# Engineering a minibinder against a DUF2283 protein

The target is a DUF2283 domain-containing protein from Methanobacterium.

Target sequence: MDKTFKMDKDYDVQNDVLYLRIKDDYKYKESIEIEDNIIVDLDVNYRPVALEIVEATSILDVSKFSLKKLIKWDMYIKIDEDSIRINASFIVPVRHRKVEKPITAKTMNDINLPNMQTHYDLATA

Starting binder sequence: SQEEASRLFAAIYRDGGPDSEREGRRIRVFYVRVARYVKRRRDALEARGRPFTEADFDAAFDEGADQQNVPPSDLPIIRALVLAR

The two are predicted to dock like this:
Amino acid sequence: MDKTFKMDKDYDVQNDVLYLRIKDDYKYKESIEIEDNIIVDLDVNYRPVALEIVEATSILDVSKFSLKKLIKWDMYIKIDEDSIRINASFIVPVRHRKVEKPITAKTMNDINLPNMQTHYDLATA
Amino acid sequence: SQEEASRLFAAIYRDGGPDSEREGRRIRVFYVRVARYVKRRRDALEARGRPFTEADFDAAFDEGADQQNVPPSDLPIIRALVLAR
């Protein structure tokens, strides 16, 4: 019943910006800021379709090398009446090991987005 | 406010297409970095018991935008976004 959207990664090494967007076509409607440095794009049905993390190495606590080699990104975004929450787990290489790290982010649902819960993971090459 | 910021982001993307997405992503990088610098200046003044005035905002914004090499043509929208916060 619940669809997991596959995402493509675009890491801007020069600016240290991680951008993840769903592979599906979508029609953009608006963007919201979850916490400092994390911006979510929404489509015309208010479904989250892209995530942009500015200063990604600092926010995710990983090196640029690790982010260039991102192995896995599993995420769900939950919008309820009071809040917008991001819960994600990602895997990057560190030396010769794979390291799994969590990230969470939350803001208030001040603009009355409709309730939804959507799952995302990184598309395989 | 979040409502005001969201409306400004939507205005950047209104033309649609791949060029609008690239432009929005570029503007958002500048916005976030300048907003953080302005917040740091505000926090520093308030920690010393001083109010953060409109003149303090203008000075912090100008300094932050200069440090980030914000193109002059982008300053109005970046300023509006930072001020909306």

Every structure and binding outcome here is predicted from a modeled interface rather than measured.

## Design 1

The starting binder, our first parent sequence, receives p.Tyr31Trp and p.Arg85Phe. Both original residues engage target Glu33: Tyr31 on helix 2 through packing and a hydrogen bond, and C-terminal Arg85 through a salt bridge.

The pair is predicted to be tolerated, without a gain, so the parent sequence stays. The binder docks differently, with Trp31 grazing target Tyr28 and Phe85 making no lasting contact. This rearrangement may offset the lost polar interactions.

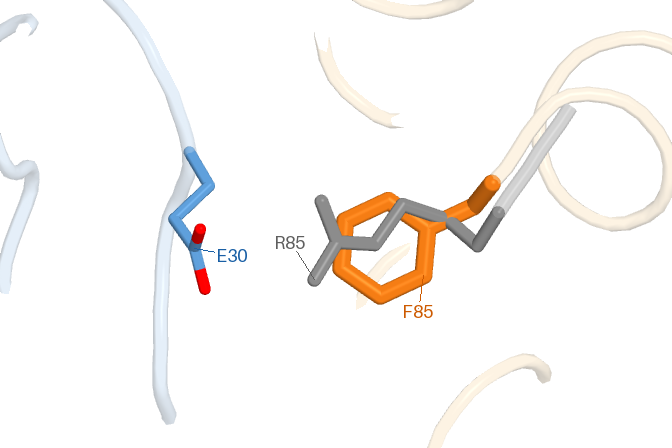
The p.Arg85Phe change near target Glu30, with the old binder overlaid on the new pose (old side chain gray, new orange, target residues blue). Each close-up shows one of several predicted models, with close polar atoms joined by dashes; the text counts only contacts that most of the models share.

## Design 2

This design combines p.Glu3Arg, p.Val32Ala and p.Gly64Ala. Glu3 on helix 1 rests against target Ile111, Val32 on helix 2 meets target Asn37 and Val54, and Gly64 on helix 3 has no regular partner.

The combination is predicted to diminish binding and is dropped. No reliable bound arrangement emerges, but alanine may be too small to fill valine's space.

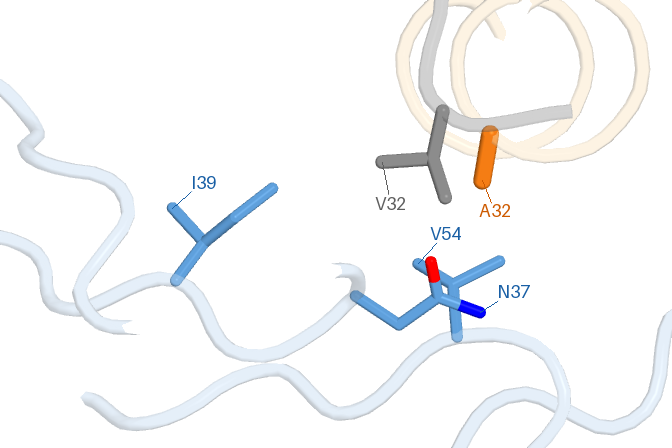
The p.Val32Ala change beside target Asn37, Ile39 and Val54.

## Design 3

Next come p.Gln2Lys, p.Ser6Gln and p.Val32Phe. On helix 1, Gln2 brushes target Glu33 and Ile111, while Ser6 hydrogen-bonds to target Glu30 and the backbone of target Ser31. Val32 contacts target Asn37 and Val54.

The design scores below the parent sequence, and its placement is uncertain. Glutamine and phenylalanine may crowd sites that suit shorter side chains.

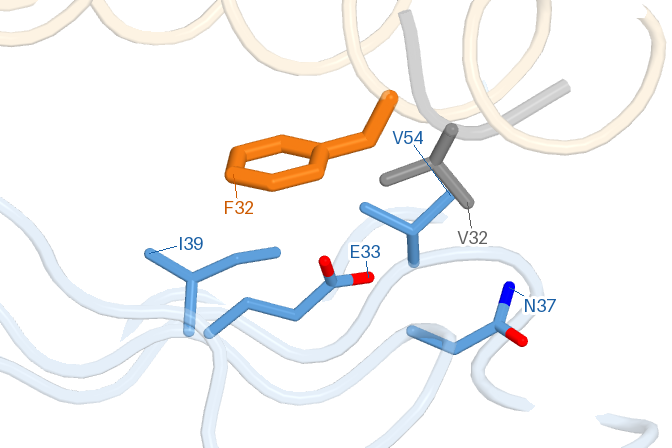
The p.Val32Phe change with target Glu33, Asn37, Ile39 and Val54.

## Design 4

Helix 2 takes p.Arg25Ile, p.Arg28Val and p.Val32Tyr. Arg25 forms a salt bridge with target Asp10, and Arg28 forms others with target Asp41 and Glu52. Val32 lies against target Asn37 and Val54.

This is expected to be a weaker binder, and the model cannot dock it convincingly. Removing both arginines probably leaves acidic groups on the target's strands without countercharges.

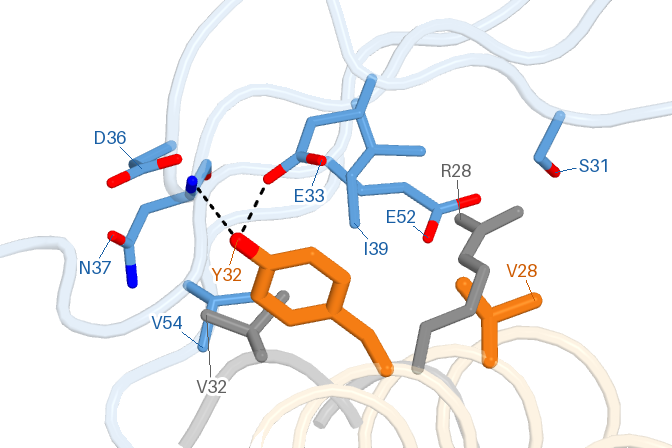
The p.Arg28Val and p.Val32Tyr changes near target Ser31, Asn37, Ile39, Glu52 and Val54.

## Design 5

Here p.Phe9Leu accompanies p.Arg28Tyr. Phe9 on helix 1 leans on target Ser31. Besides its salt bridges, Arg28 hydrogen-bonds to that serine and lies against target Ile39.

The changes are predicted to be severely damaging. There is no dependable structure to inspect, but tyrosine lacks arginine's charge, and leucine may cover less surface than phenylalanine.

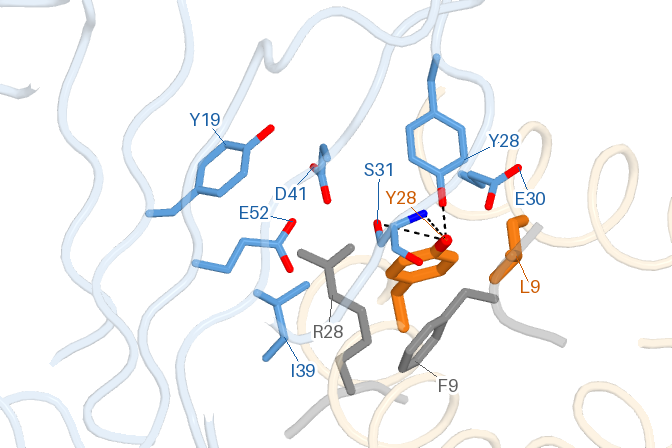
The p.Arg28Tyr and p.Phe9Leu changes among target Ser31, Ile39, Asp41 and Glu52.

## Design 6

The changes are p.Ser6Ala and p.Arg28Glu. Ser6 hydrogen-bonds to target Glu30 and Ser31, and Arg28 pairs with target Asp41 and Glu52.

Together they are predicted to diminish binding, with the contacts unresolved. Alanine has no hydroxyl to offer, and glutamate would likely repel the acids that arginine attracts.

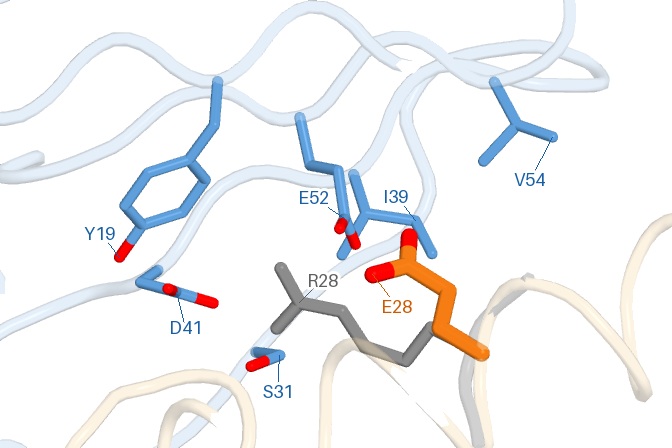
The p.Arg28Glu change, superimposed on the parent's pose, near target Ser31, Asp41 and Glu52.

## Design 7

This design carries p.Glu3Asn and p.Val32Leu. In the parent sequence, Glu3 touches target Ile111, and Val32 touches target Asn37 and Val54.

It scores about level with the parent sequence, which is kept. In an altered orientation, Asn3 hydrogen-bonds to target Lys29, while Leu32 settles against target Ser31, Ile32, Glu33 and Ile39. Leucine seems to be accommodated by finding different neighbors.

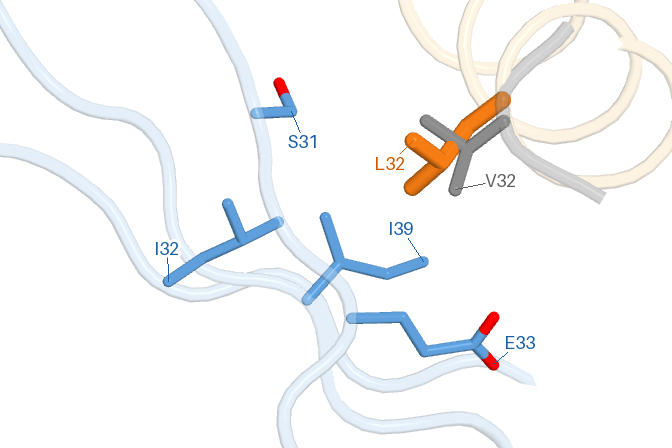
The p.Val32Leu change with target Ser31, Ile32, Glu33 and Ile39, the old binder overlaid on the new pose.

## Design 8

Now p.Glu3Asp joins p.Arg25Phe and p.Arg28Trp. Glu3 meets target Ile111, while the two arginines between them pair with target Asp10, Asp41 and Glu52.

The result is expected to be a much weaker binder, and no trustworthy complex is obtained. Bulky, uncharged rings are probably a poor match for this acidic surface.

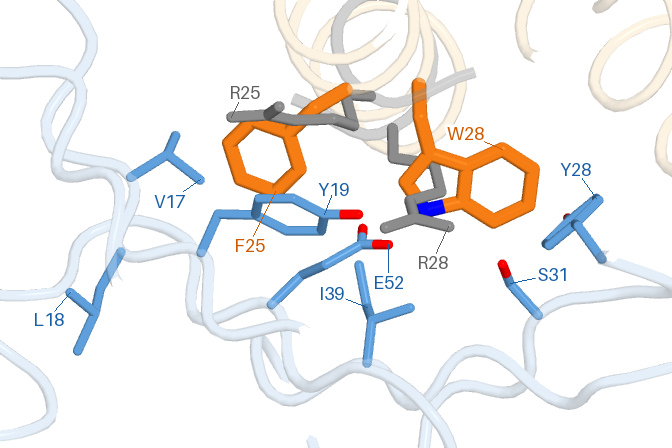
The p.Arg28Trp and p.Arg25Phe changes near target Tyr19, Ser31, Ile39 and Glu52.

## Design 9

The binder receives p.Tyr13Ile and p.Arg85Lys. Tyr13 on helix 1 sits against target Tyr28, and Arg85 pairs with target Glu33.

These changes are predicted to be damaging, and the docking becomes uncertain. Losing the aromatic contact may matter, and lysine, though still positive, may not reproduce arginine's geometry.

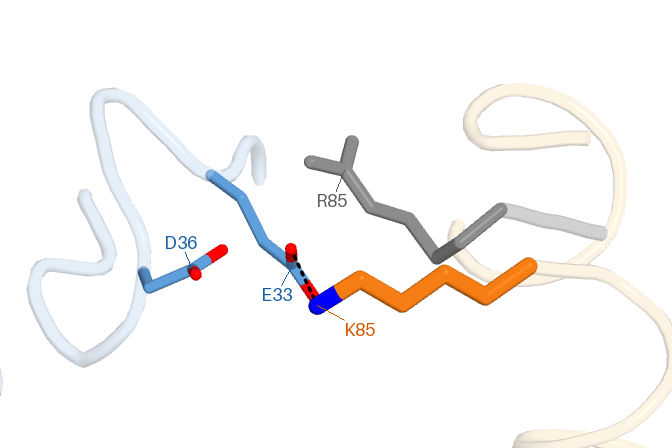
The p.Arg85Lys change beside target Glu33 and Asp36.

## Design 10

The ends of the chain take p.Gln2Lys and p.Arg85Glu. Gln2 lightly contacts target Glu33 and Ile111, while Arg85 forms a salt bridge with the same glutamate.

The design scores below the parent sequence and has no well-defined pose. One plausible cause is repulsion between the new Glu85 and target Glu33 and Asp36.

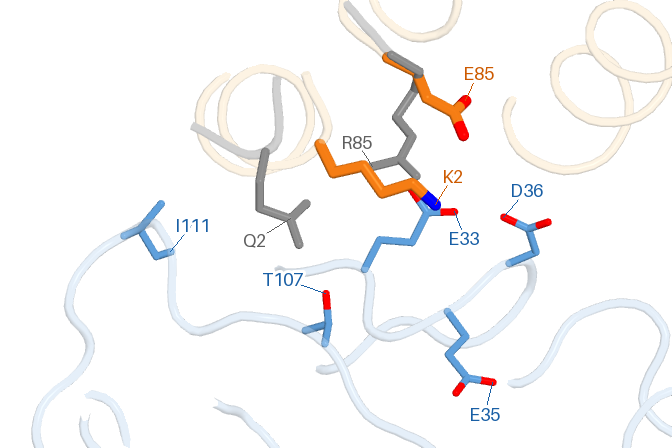
The p.Gln2Lys and p.Arg85Glu changes, overlaid on the parent's pose, with target Glu33, Asp36 and Ile111.

## Design 11

This design pairs p.Asp19Glu with p.Arg33Phe. Asp19, in a loop, has no consistent target contact. Arg33 on helix 2 lies against target Asn15, hydrogen-bonds to its backbone and forms a salt bridge with target Glu55.

A weaker binder is expected. The new contacts cannot be assigned, but the rigid phenyl ring may fit too poorly to compensate for arginine's interactions.

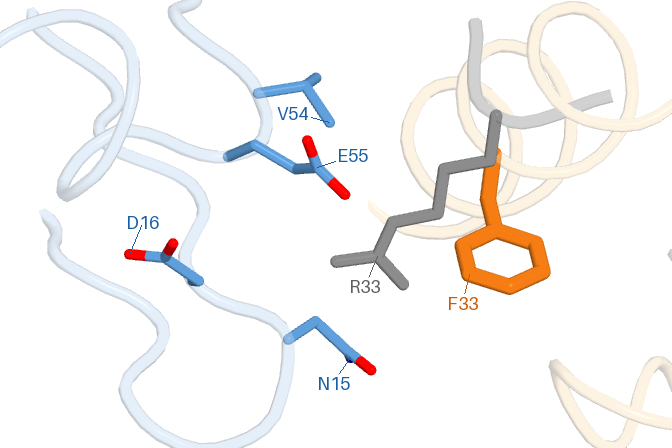
The p.Arg33Phe change among target Asn15, Asp16, Val54 and Glu55.

## Design 12

Helix 2 receives p.Arg28Tyr, p.Val29Ile and p.Arg33Pro. Arg28 bridges target Asp41 and Glu52, Val29 touches target Val17, and Arg33 engages target Asn15 and Glu55.

The set is predicted to diminish binding sharply, leaving no credible bound arrangement. Proline probably distorts the helix, compounding the loss of Arg28's salt bridges.

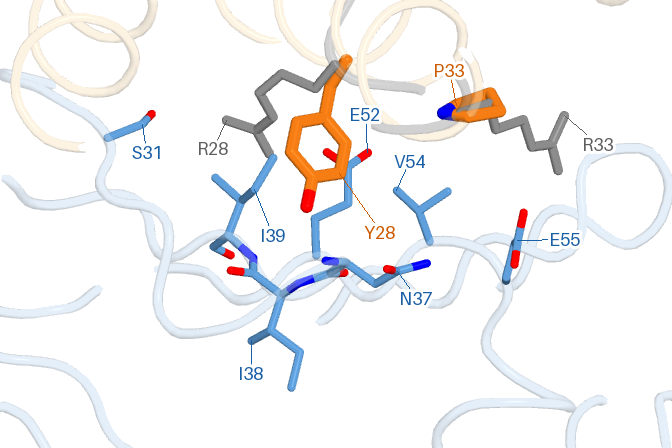
The p.Arg28Tyr and p.Arg33Pro changes, superimposed on the parent's pose, near target Ile39, Glu52, Val54 and Glu55.

## Design 13

Here the changes are p.Glu3Leu, p.Phe9Arg and p.Arg25Lys. Glu3 contacts target Ile111, and Phe9 contacts target Ser31. Arg25 pairs with target Asp10 and lies along target Tyr19 and Glu52.

The design scores far below the parent sequence and cannot be placed reliably. Burying a charge at position 9 may be costly, and lysine lacks arginine's flat packing surface, but these effects cannot be separated.

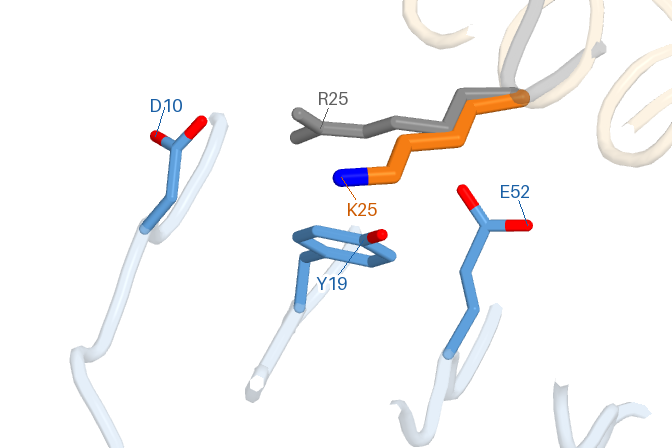
The p.Arg25Lys change, overlaid on the parent's pose, with target Asp10, Tyr19 and Glu52.

## Design 14

Helix 1 takes p.Glu3Asp and p.Ala10Gly. Glu3 rests on target Ile111, and Ala10 just reaches target Tyr28 and Lys29.

The pair is predicted to be damaging. With the pose unresolved, contacts offer no explanation. Both replacements are poorer helix formers, so helix 1 may be less stable.

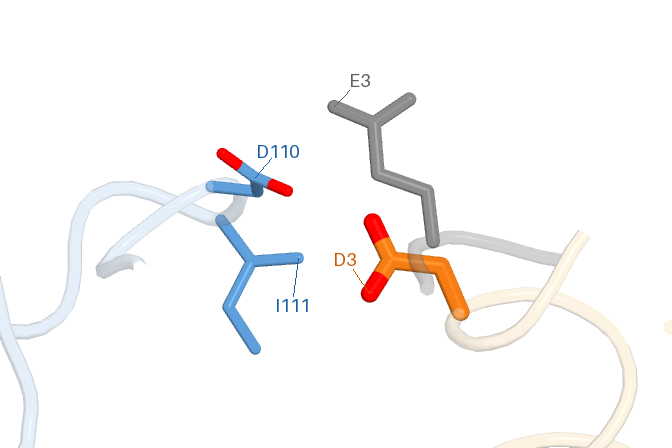
The p.Glu3Asp change beside target Asp110 and Ile111.

## Design 15

This design combines p.Glu21Leu, p.Arg28Glu and p.Arg85Lys. Binder Glu21 on helix 2 hydrogen-bonds to target Tyr19 and pairs with target Arg21. Arg28 bridges target Asp41 and Glu52, and Arg85 pairs with target Glu33.

It is expected to be a far weaker binder, with no clear docking position. Removing one charge and reversing another likely spoils the electrostatic match along helix 2.

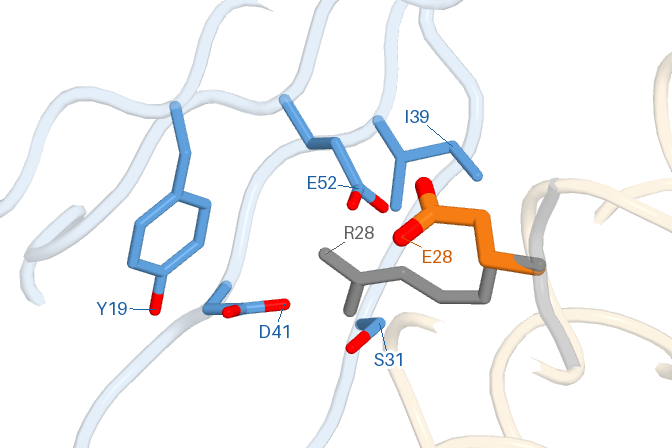
The p.Arg28Glu change, superimposed on the parent's pose, near target Tyr19, Asp41 and Glu52.

## Design 16

Next are p.Glu3Lys, p.Phe9Trp and p.Val32Ile. Glu3 touches target Ile111, Phe9 touches target Ser31, and Val32 meets target Asn37 and Val54.

The changes are predicted to diminish binding, so the starting binder remains the parent sequence. The modeled complex is unreliable, though extra bulk at position 9 or 32 may disturb the original fit.

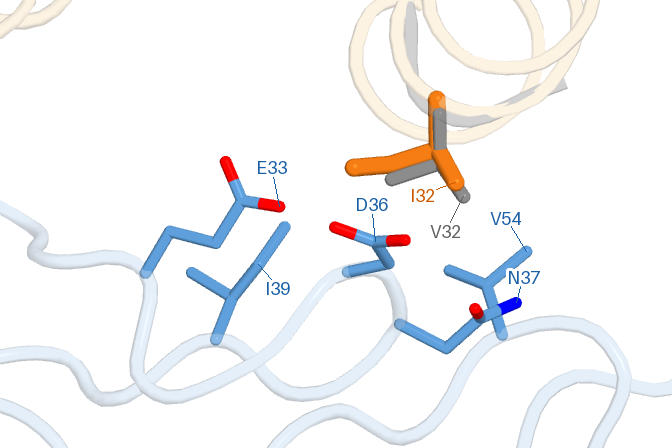
The p.Val32Ile change with target Glu33, Asn37, Ile39 and Val54.

## Design 17

The binder receives p.Ala5Arg, p.Tyr13His and p.Arg33Leu. Ala5 on helix 1 has no regular partner, Tyr13 rests against target Tyr28, and Arg33 engages target Asn15 and Glu55.

The combination is predicted to boost binding greatly and becomes the parent sequence. Arg5 forms a salt bridge with target Glu33, His13 preserves the contact with target Tyr28, and Leu33 nestles against target Val54 and Glu55.

Elsewhere, Gln2 gains packing with target Ile32, Phe9 reaches target Ile39, and Arg25 adds a salt bridge to target Glu52. Packing is lost between Arg28 and target Glu52, and between Val32 and target Asn37. An added charge pair and better nonpolar packing probably contribute, although no single change can be credited.

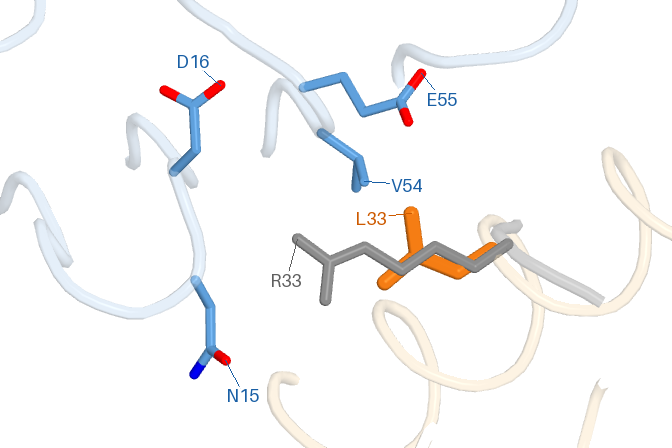
The p.Arg33Leu change among target Asn15, Asp16, Val54 and Glu55.

## Design 18

The new parent sequence takes p.Glu3Arg and p.Gln68Tyr. Glu3 now only skims target Ile111, and Gln68 on helix 3 makes no persistent target contact.

The changes are predicted to be tolerated but bring no clear gain and are not kept. Arg3 lies against target Ile111, while Tyr68 finds no partner. Both positions appear peripheral.

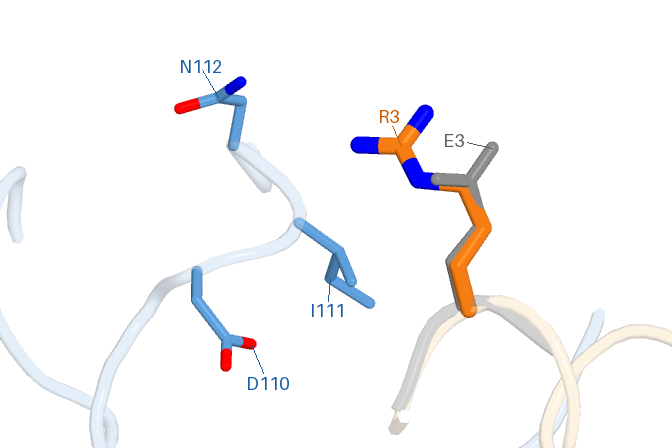
The p.Glu3Arg change beside target Asp110, Ile111 and Asn112.

## Design 19

This design carries p.Asp15Ala and p.Arg36Ser. Binder Asp15 on helix 1 has no stable target contact. Arg36 on helix 2 lies against target Glu55 and forms a salt bridge with it.

The pair is predicted to be advantageous and is carried forward. Ala15 also lacks a partner, and Ser36 only grazes target Glu55. Ser6 regains its hydrogen bond to target Glu30 and Val32 its contact with target Asn37, while Arg25 loses its salt bridge to target Glu52.

Contacts at the changed positions do not explain the gain. Alanine may stabilize helix 1, or the smaller serine may let the binder settle more closely.

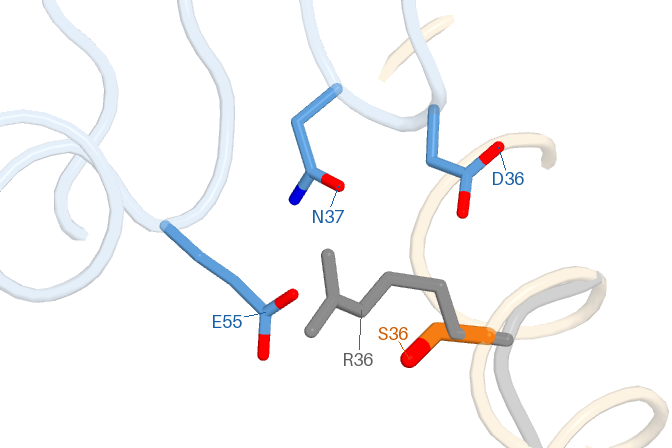
The p.Arg36Ser change near target Asp36, Asn37 and Glu55.

## What the target wants from a binder

Design 19 is the best overall. It carries p.Ala5Arg, p.Tyr13His, p.Asp15Ala, p.Arg33Leu and p.Arg36Ser, has a confidently modeled interface, and is expected to be a much stronger binder than the starting sequence.

Final binder sequence: SQEERSRLFAAIHRAGGPDSEREGRRIRVFYVLVASYVKRRRDALEARGRPFTEADFDAAFDEGADQQNVPPSDLPIIRALVLAR

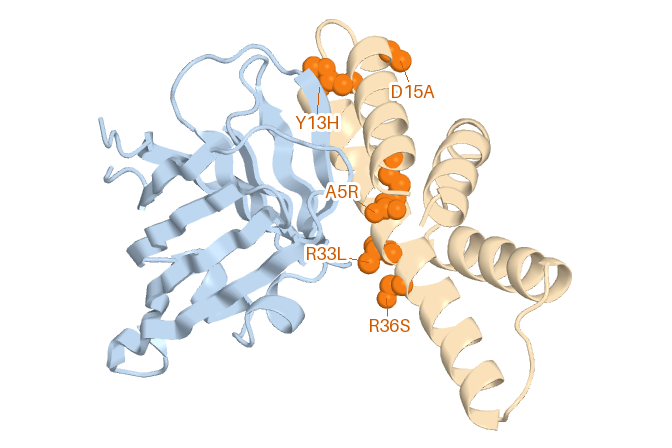
The whole final complex, with the target pale blue, the binder pale orange and side chains that differ from the start as orange spheres.

The predictions favor arginines facing the target's acidic strands. Binder Arg25 pairs with target Asp10, Arg28 with target Asp41 and Glu52, Arg5 with target Glu33, and Arg85 with target Glu33 and Asp36. Binder Glu21 supplies the opposite charge for target Arg21. Every design replacing Arg25 or Arg28 scores below its parent, although none tests a change alone.

Around these charges, the models favor closely fitting side chains. Helix 2 presents aliphatic Val29, Val32 and Leu33 to the surface around target Val17 and Val54, while Tyr31 hydrogen-bonds to target Glu33. Helix 1 uses polar Gln2 and Ser6 to hydrogen-bond to the target's backbone, Phe9 to cover target Ser31 and Ile39, and a ring at position 13 to meet target Tyr28. Positions 33 and 36 need not retain their salt bridges, and position 3 accepts some variety.

The predictions argue against acidic residues at binder positions 28 and 85, uncharged replacements at 25 and 28, and replacing Phe9. They also disfavor alanine or isoleucine at 32, aromatic rings at 32 or 33, and new proline or glycine within the contacting helices.